# A minibinder against a DUF3293 protein from Lacimicrobium alkaliphilum

The target is a DUF3293 domain-containing protein from Lacimicrobium alkaliphilum, and the sequence used here may represent a single domain of it. Its binding site consists mostly of loops, with some helical surface, and mixes charged and nonpolar side chains.

Target sequence: MTENTDSCAIRQLWQHYSETVFLPEQPLPDWPQAGIVTACNPRGKVLSDNENAALNDKLSNHLHRLSLPYIRLSGCSPDLRHREPSLLVSCTQDQAMSLAGEFKQNAFFWIENDELYLCPCLLQGMPTRSLGHFAERLIHR

Starting binder, a helical minibinder of 91 residues: MSERARRERRFVRLFFEVLGEVFLDAVERDPAVAALSGSELAGLRKEVARELYADAEREFERYEGDDLEEFLRELRRRAAERLEEEARRRR

Predicted starting complex, target first:
Amino acid sequence: MTENTDSCAIRQLWQHYSETVFLPEQPLPDWPQAGIVTACNPRGKVLSDNENAALNDKLSNHLHRLSLPYIRLSGCSPDLRHREPSLLVSCTQDQAMSLAGEFKQNAFFWIENDELYLCPCLLQGMPTRSLGHFAERLIHR
Amino acid sequence: MSERARRERRFVRLFFEVLGEVFLDAVERDPAVAALSGSELAGLRKEVARELYADAEREFERYEGDDLEEFLRELRRRAAERLEEEARRRR
């Protein structure tokens, strides 16, 4: 079997995303559906904290113009050493995809009926993947 | 939603919030846990949850309002103990 190096790197990145845990910064709302989207690190390119804060301000301003409720949380590695400021947004899945695309994100998360999904955006060819119950991925301050 | 369904959903939230608190503390304070890879930590969390869930659910069903704090304190203790045991088995 011959494996493309880009294919292997993409699958490793997908596995990394699939291990994400979430640290809420505000009380979790009881929304029937929501997306988790960030503007940080477009295309997976690591930017400074100041650059990422500016991008996330643009995302939150966009949500205000669309009248979409949101709360802040961080997407984190399981060891909590890597934390990416993100927004939990009350929206449709199509809206979450559109937001992720506008901010050049490789993937985003979707929550429906308490089930968490990892969804591709710029990482074409990866399937939407159930990650189990959203509450299982929460950590508390 | 029925009252039973609301109670079950509340239990799931409380259970995983406690587990998340315990794991955050362990990652920050226990060198054996901090040394684990992200994949190992994810597996450890899943295993601890699997082993505690049924007993915790049964105990939660027996609590009537006022004893929730005692339930949560005991759940934290058991989760921390189980996490330590499982972390050692993976080394």

In the starting model, the binder's first helix runs from target Asp30 and Asp114, along the stretch between His133 and Arg141, to the target loop spanning Pro78 to Arg81. The second and third helices also reach this loop. All structures and binding outcomes here are predictions, unsupported by any measurement of affinity. Each mutant is made from, and compared with, the best design so far, called the template.

## 1. Phe16 to Ile

Changing Phe16 to Ile in the binder's first helix is predicted to weaken binding. The phenylalanine rests against target Ala135 and Glu136, whereas the mutant cannot be placed reliably on the target. Isoleucine is also hydrophobic, but its shorter, branched side chain probably cannot cover this helical patch as a flat ring does. Phe16 is retained.

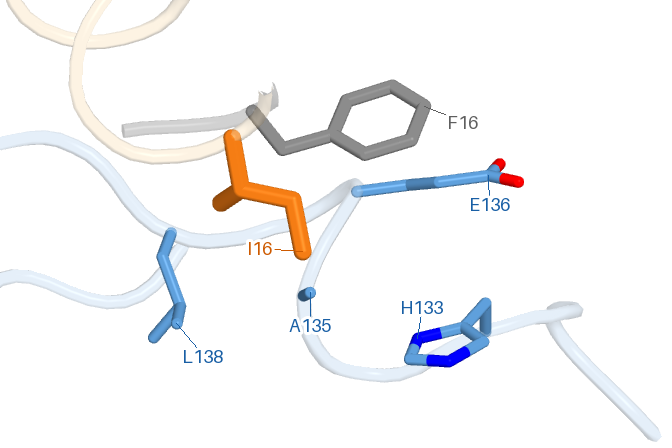
Phe16 to Ile, overlaid on the template's pose, with the old side chain in gray, the new one in orange, and target His133, Ala135, Glu136 and Leu138 in blue. Here and below, any dashes link polar atoms that lie close in one sampled model; the text goes by what most predictions agree on, which may be fewer bonds.

## 2. Val12 to Asn

The mutation Val12 to Asn, one helical turn earlier, is predicted to impair binding. Valine lies against target His133, and with asparagine no dependable bound arrangement emerges. A polar amide may be a poor partner for the histidine ring here, and asparagine is also a weak helix former. The template stands.

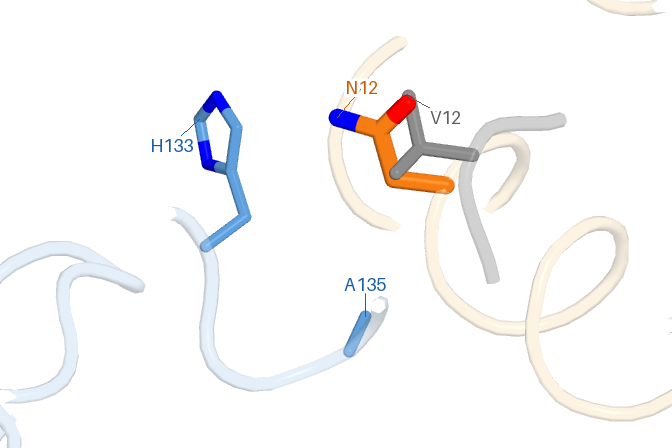
Val12 to Asn beside target His133 and Ala135.

## 3. Glu17 to Leu and Gly20 to Phe

Together, Glu17 to Leu and Gly20 to Phe in the first helix are predicted to weaken binding. In the template, Glu17 contacts target His140, while Gly20 just grazes target Leu138, Ile139 and His140. The mutant's position on the target is uncertain. Glycine may allow a close approach that a bulky ring would obstruct, although the effects of the two mutations cannot be separated. Neither is kept.

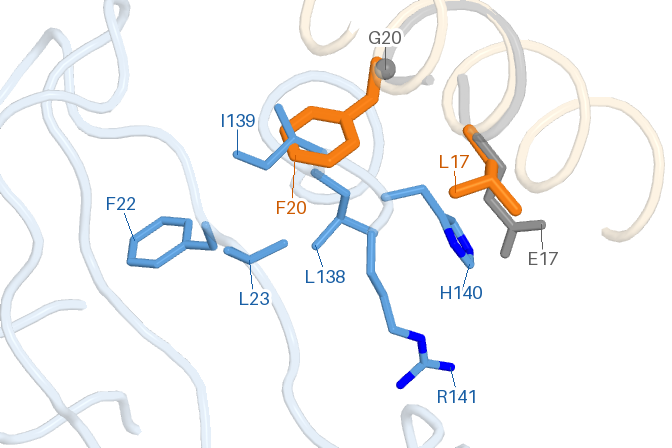
Glu17 to Leu and Gly20 to Phe, overlaid on the template's pose, near target Phe22, Leu23 and Leu138 to Arg141.

## 4. Leu24 to Tyr

Leu24 to Tyr, further along the first helix, is predicted to strengthen binding greatly. Leucine touches target Leu80 and Arg141. Tyrosine keeps these partners, extends to target Leu23, Ile139 and His140, and forms a hydrogen bond with Arg141. The larger ring appears to fill a space that leucine only partly occupies, while its hydroxyl suits a site with polar surroundings.

Elsewhere, binder Gly20 gains a hydrogen bond from backbone to backbone with target His140, and binder Glu28 gains a salt bridge with target Arg83. This suggests that the helix as a whole is better seated. The mutant becomes the template.

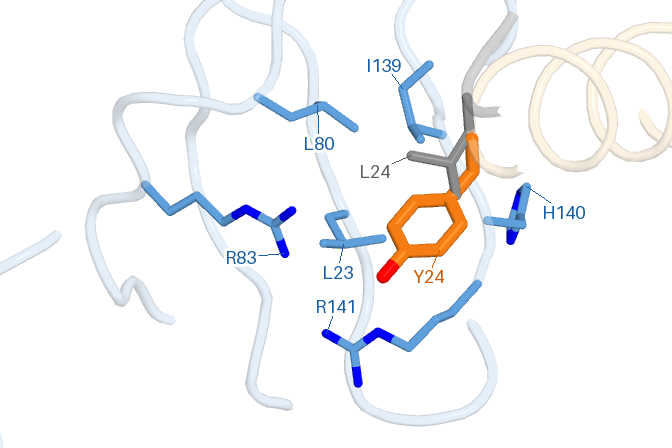
Leu24 to Tyr among target Leu23, Leu80, Arg83, Ile139, His140 and Arg141.

## 5. Phe16 to Asp

On the new template, Phe16 to Asp is predicted to impair binding severely. Without the ring that covers target Ala135 and Glu136, the model finds no convincing complex. Aspartate offers little nonpolar surface and would bring a negative charge near Glu136, so lost packing and repulsion may both contribute. The mutation is discarded.

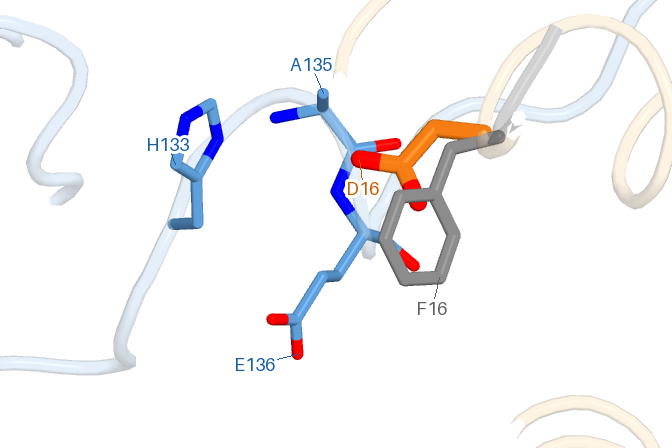
Phe16 to Asp, overlaid on the template's pose, with target His133, Ala135 and Glu136.

## 6. Tyr24 to His

Mutating Tyr24 to His is predicted to weaken binding sharply. Tyrosine spans target Leu23, Leu80 and Ile139 to Arg141, hydrogen bonding to the last of these, but the histidine mutant has no well-defined placement. Aromatic character alone seems insufficient, perhaps because the smaller, more polar imidazole is a poor match for the target's leucines and isoleucine. Tyr24 stays.

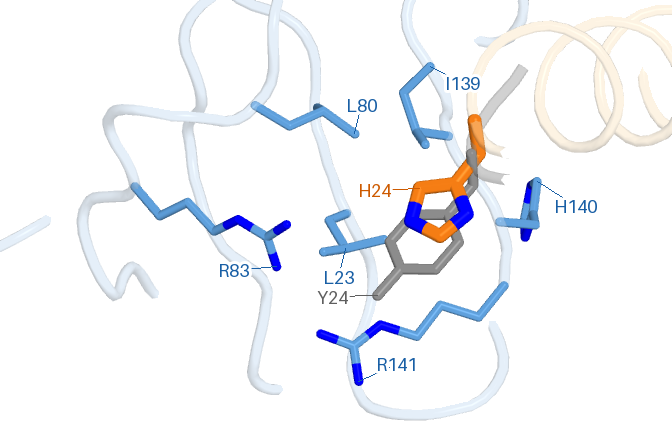
Tyr24 to His with target Leu23, Leu80, Arg83 and Ile139 to Arg141.

## 7. Phe16 to Glu

Phe16 to Glu is predicted to impair binding greatly. The template's ring meets target Ala135 and Glu136, while the mutant complex is too uncertain for contacts to be assigned. Glutamate reaches further than aspartate without rescuing the interaction, which suggests that the patch needs a broad, uncharged surface more than it needs length. The template is unchanged.

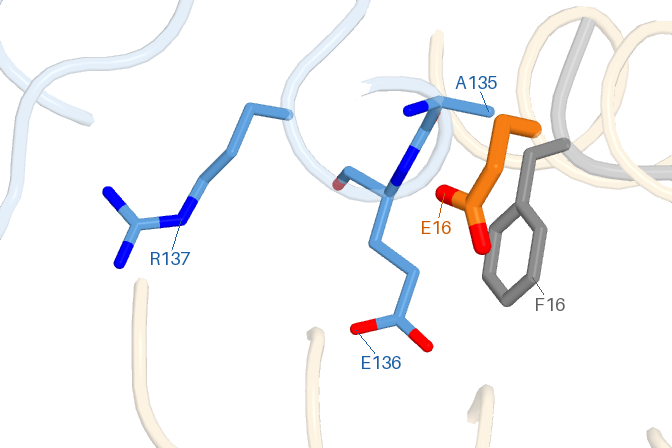
Phe16 to Glu next to target Ala135, Glu136 and Arg137.

## 8. Val27 to Ile

In the first helix, Val27 to Ile is predicted to improve binding. Valine leans on target Leu80 in the current template, and isoleucine does the same. The added carbon may make this hydrophobic contact snugger, though no new partner appears to explain the gain. Ile27 is carried forward alongside Tyr24.

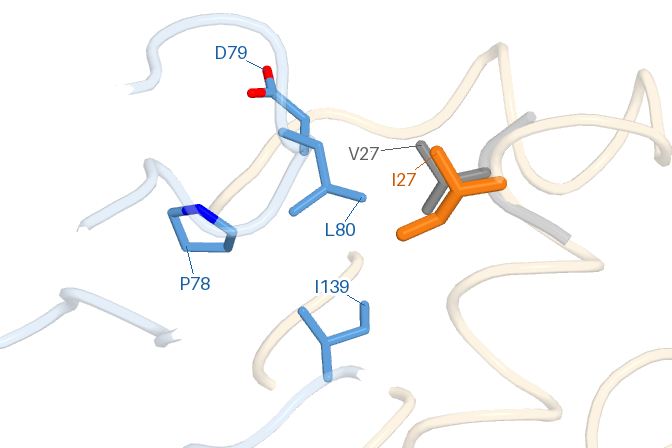
Val27 to Ile near target Pro78, Asp79, Leu80 and Ile139.

## 9. Arg9 to Phe

Arg9 to Phe, early in the first helix, is predicted to weaken binding substantially. Arginine forms salt bridges with target Asp30 and Asp114 and also lies against the latter. Phenylalanine still touches Asp114 but cannot pair with a carboxylate, and binder Val12 loses its contact with target His133. The positive charge probably anchors this end of the helix to the acidic loops. Arg9 is retained.

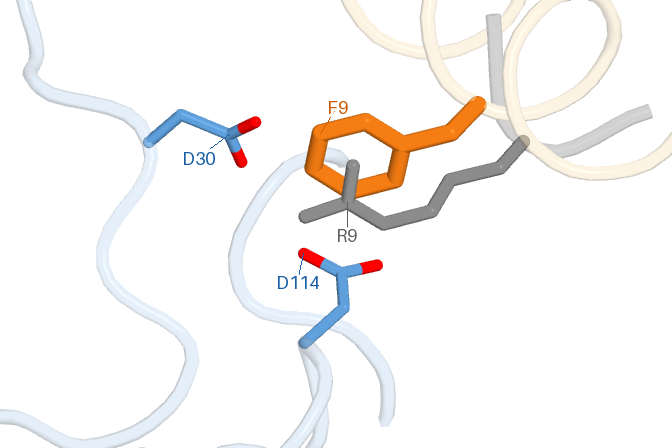
Arg9 to Phe facing target Asp30 and Asp114.

## 10. Arg9 to Met

The mutation Arg9 to Met is predicted to impair binding markedly. Methionine remains against target Asp114, but the salt bridges to Asp30 and Asp114 disappear, as does the contact between binder Val12 and target His133. A flexible neutral chain thus suffers the same losses as a rigid ring, pointing to charge as the missing property. The template stands.

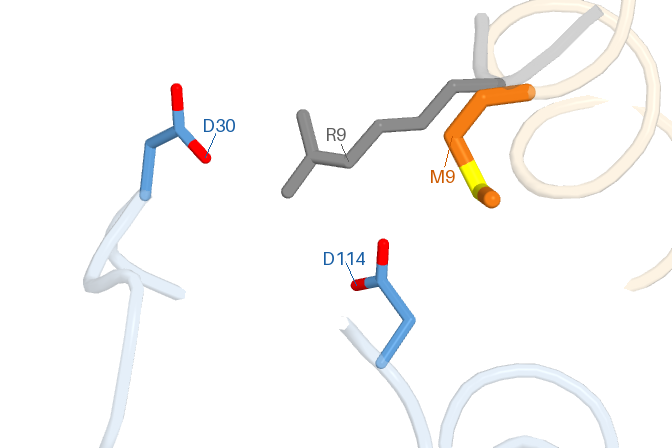
Arg9 to Met with target Asp30 and Asp114.

## 11. Phe16 to Tyr and Ile27 to Leu

Combining Phe16 to Tyr with Ile27 to Leu leaves predicted binding about the same. Tyrosine preserves the contacts with target Ala135 and Glu136, and leucine touches target Asp79 as well as isoleucine's partner, Leu80. Each mutation conserves its side chain's aromatic or aliphatic character, which plausibly explains the tolerance, although opposing effects could be cancelling. Neither is adopted.

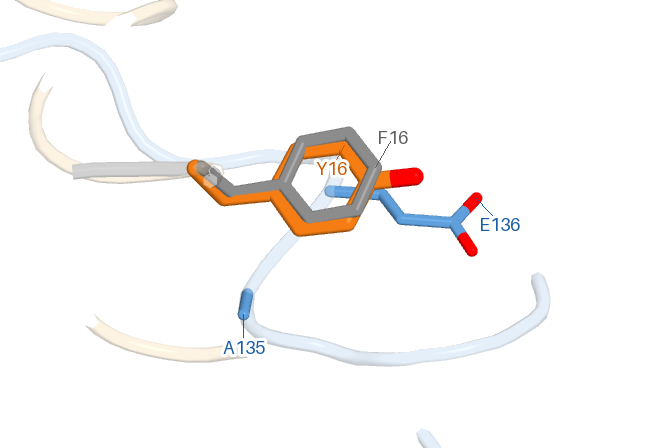
Phe16 to Tyr against target Ala135 and Glu136.

## 12. Phe23 to Leu

Changing binder Phe23 to Leu is predicted to make little difference to binding. This first-helix phenylalanine only brushes target Ile139, whereas leucine settles against it. The closer contact brings no evident benefit, so the position may be peripheral and open to either hydrophobic residue. The template keeps phenylalanine.

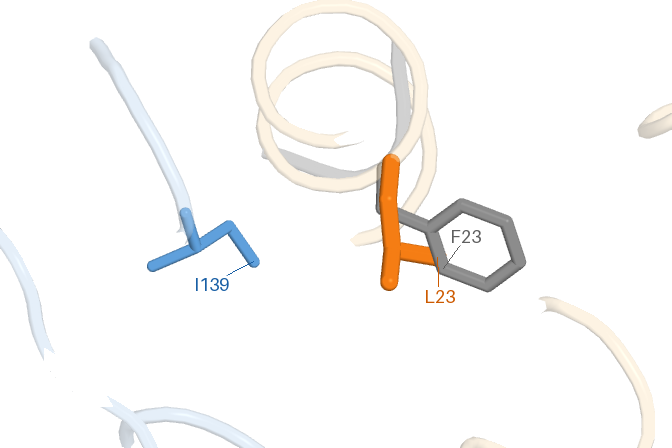
Binder Phe23 to Leu beside target Ile139.

## 13. Arg45 to Leu

In the third helix, Arg45 to Leu is predicted to weaken binding severely. Arginine makes hydrogen bonds to the target backbone at Glu136 and Leu138, and no trustworthy complex is obtained with leucine. A guanidinium group on a long chain is well suited to reaching backbone carbonyls. Leucine is shorter and has no side-chain donor, which likely accounts for the loss. Arg45 remains.

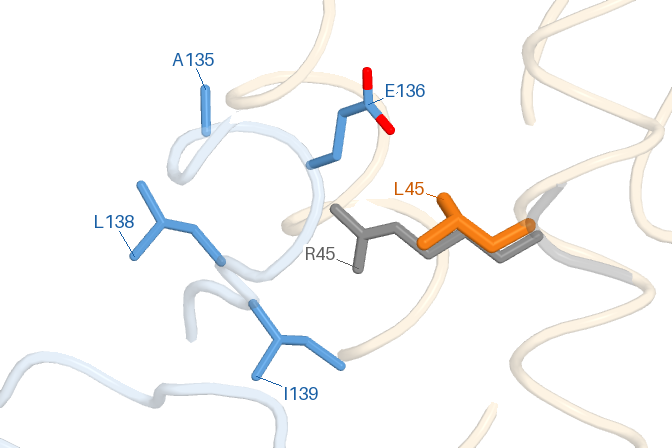
Arg45 to Leu, overlaid on the template's pose, with target Ala135, Glu136, Leu138 and Ile139.

## 14. Tyr24 to Lys

Tyr24 to Lys is predicted to impair binding greatly. Lysine retains contact with target Leu80 and Ile139 but gives up Leu23, His140 and Arg141, and the backbone hydrogen bond from binder Ala34 to target Arg81 is also lost. A narrow chain presumably cannot replace the ring's surface, and its positive charge may be unwelcome near target Arg141. The mutant is set aside.

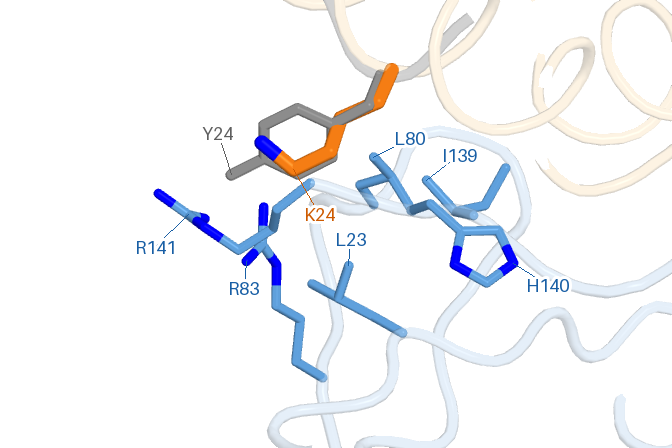
Tyr24 to Lys among target Leu23, Leu80, Arg83 and Ile139 to Arg141.

## 15. Glu17 to Met and Leu41 to Val

Glu17 to Met in the first helix and Leu41 to Val in the third are jointly predicted to strengthen binding. Their partners are unchanged: position 17 contacts target His140, and position 41 contacts target Pro78 and Asp79. Elsewhere, binder Ile27 now reaches target Asp79, and the backbones of binder Leu36 and Gly38 gain hydrogen bonds to target Arg81 and Asp79, respectively. Binder Arg9 loses its packing against target Asp114 but keeps the salt bridge.

The smaller valine may let the third helix draw closer to the target loop, while methionine may offer the histidine ring a better nonpolar surface. Neither mutation is tested alone, so the gain belongs to the pair, and both enter the template.

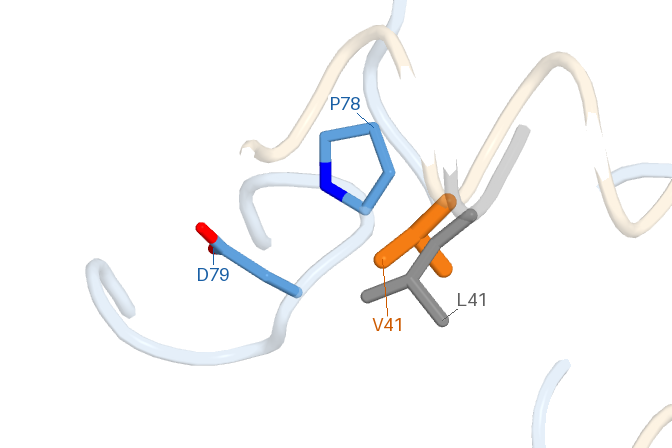
Leu41 to Val beside target Pro78 and Asp79.

## 16. Arg13 to Lys

With Arg13 to Lys in the first helix, predicted binding is essentially unchanged. Arginine forms salt bridges with target Asp30 and Asp114, whereas lysine pairs only with Asp30. Keeping the positive charge appears sufficient, perhaps because binder Arg9 also serves this acidic patch. Arg13 stays in the template.

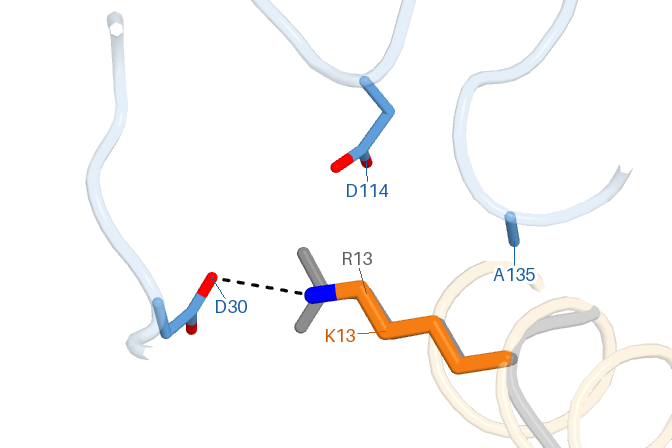
Arg13 to Lys near target Asp30, Asp114 and Ala135.

## 17. Arg9 to Ser and Tyr24 to Val

The combination of Arg9 to Ser and Tyr24 to Val is predicted to weaken binding greatly. Serine forfeits the salt bridges to target Asp30 and Asp114 and scarcely reaches the latter. Valine keeps only target Ile139 from the tyrosine's broad footprint. Binder Arg13 also loses its salt bridge to target Asp30, and binder Gly20 its backbone bond to target His140.

A new salt bridge between binder Glu28 and target Arg141 evidently does not compensate. Both shortened side chains probably contribute, given the earlier mutants at these positions, but their shares are unknown. Neither mutation is kept.

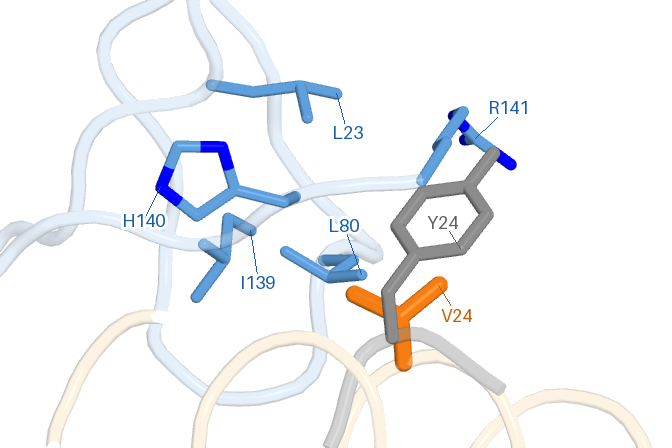
Tyr24 to Val with target Leu23, Leu80, Ile139, His140 and Arg141.

## The resulting design and what the predictions favor

The best design is mutant 15, which carries Glu17 to Met, Leu24 to Tyr, Val27 to Ile and Leu41 to Val. It is predicted to bind far better than the starting design, and its interface is modelled with confidence.

Final sequence: MSERARRERRFVRLFFMVLGEVFYDAIERDPAVAALSGSEVAGLRKEVARELYADAEREFERYEGDDLEEFLRELRRRAAERLEEEARRRR

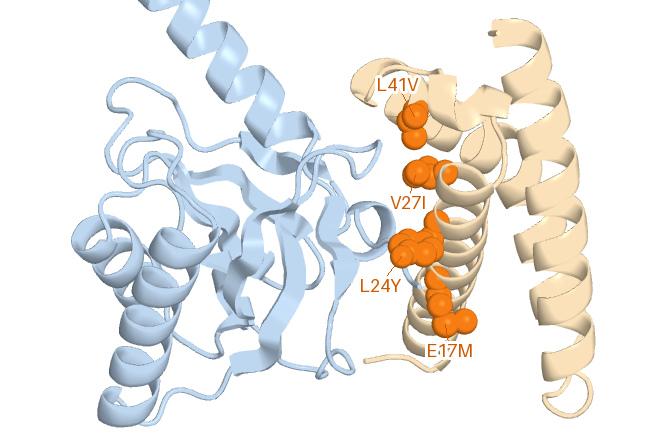
The whole final complex, with the target in pale blue, the binder in pale orange, and side chains that differ from the start as orange spheres.

The predictions favor a first helix that presents positive charge at one end and aromatic and aliphatic side chains further along. Binder Arg9 pairs with target Asp30 and Asp114, supported by arginine or lysine at position 13. Nonpolar Val12 meets target His133, and an aromatic ring at position 16 covers target Ala135 and Glu136. Binder Tyr24 gives the largest predicted gain, apparently through broad packing across target Leu23, Leu80 and Ile139 to Arg141, since its hydrogen bond does not persist in later templates.

Against the target loop from Pro78 to Arg81, the models prefer isoleucine to valine at binder position 27, and favor Val41 when it is accompanied by Met17 on target His140. Backbone hydrogen bonds complete the interface, notably those of binder Gly20 with target His140 and of binder Arg45 with target Glu136 and Leu138.

The predictions argue against neutral residues at binder position 9, asparagine at 12, acidic residues or isoleucine at 16, smaller or charged residues at 24, and removal of the long hydrogen bond donor at 45. Bulk at position 20 is also suspect, although that evidence comes only from a double mutant.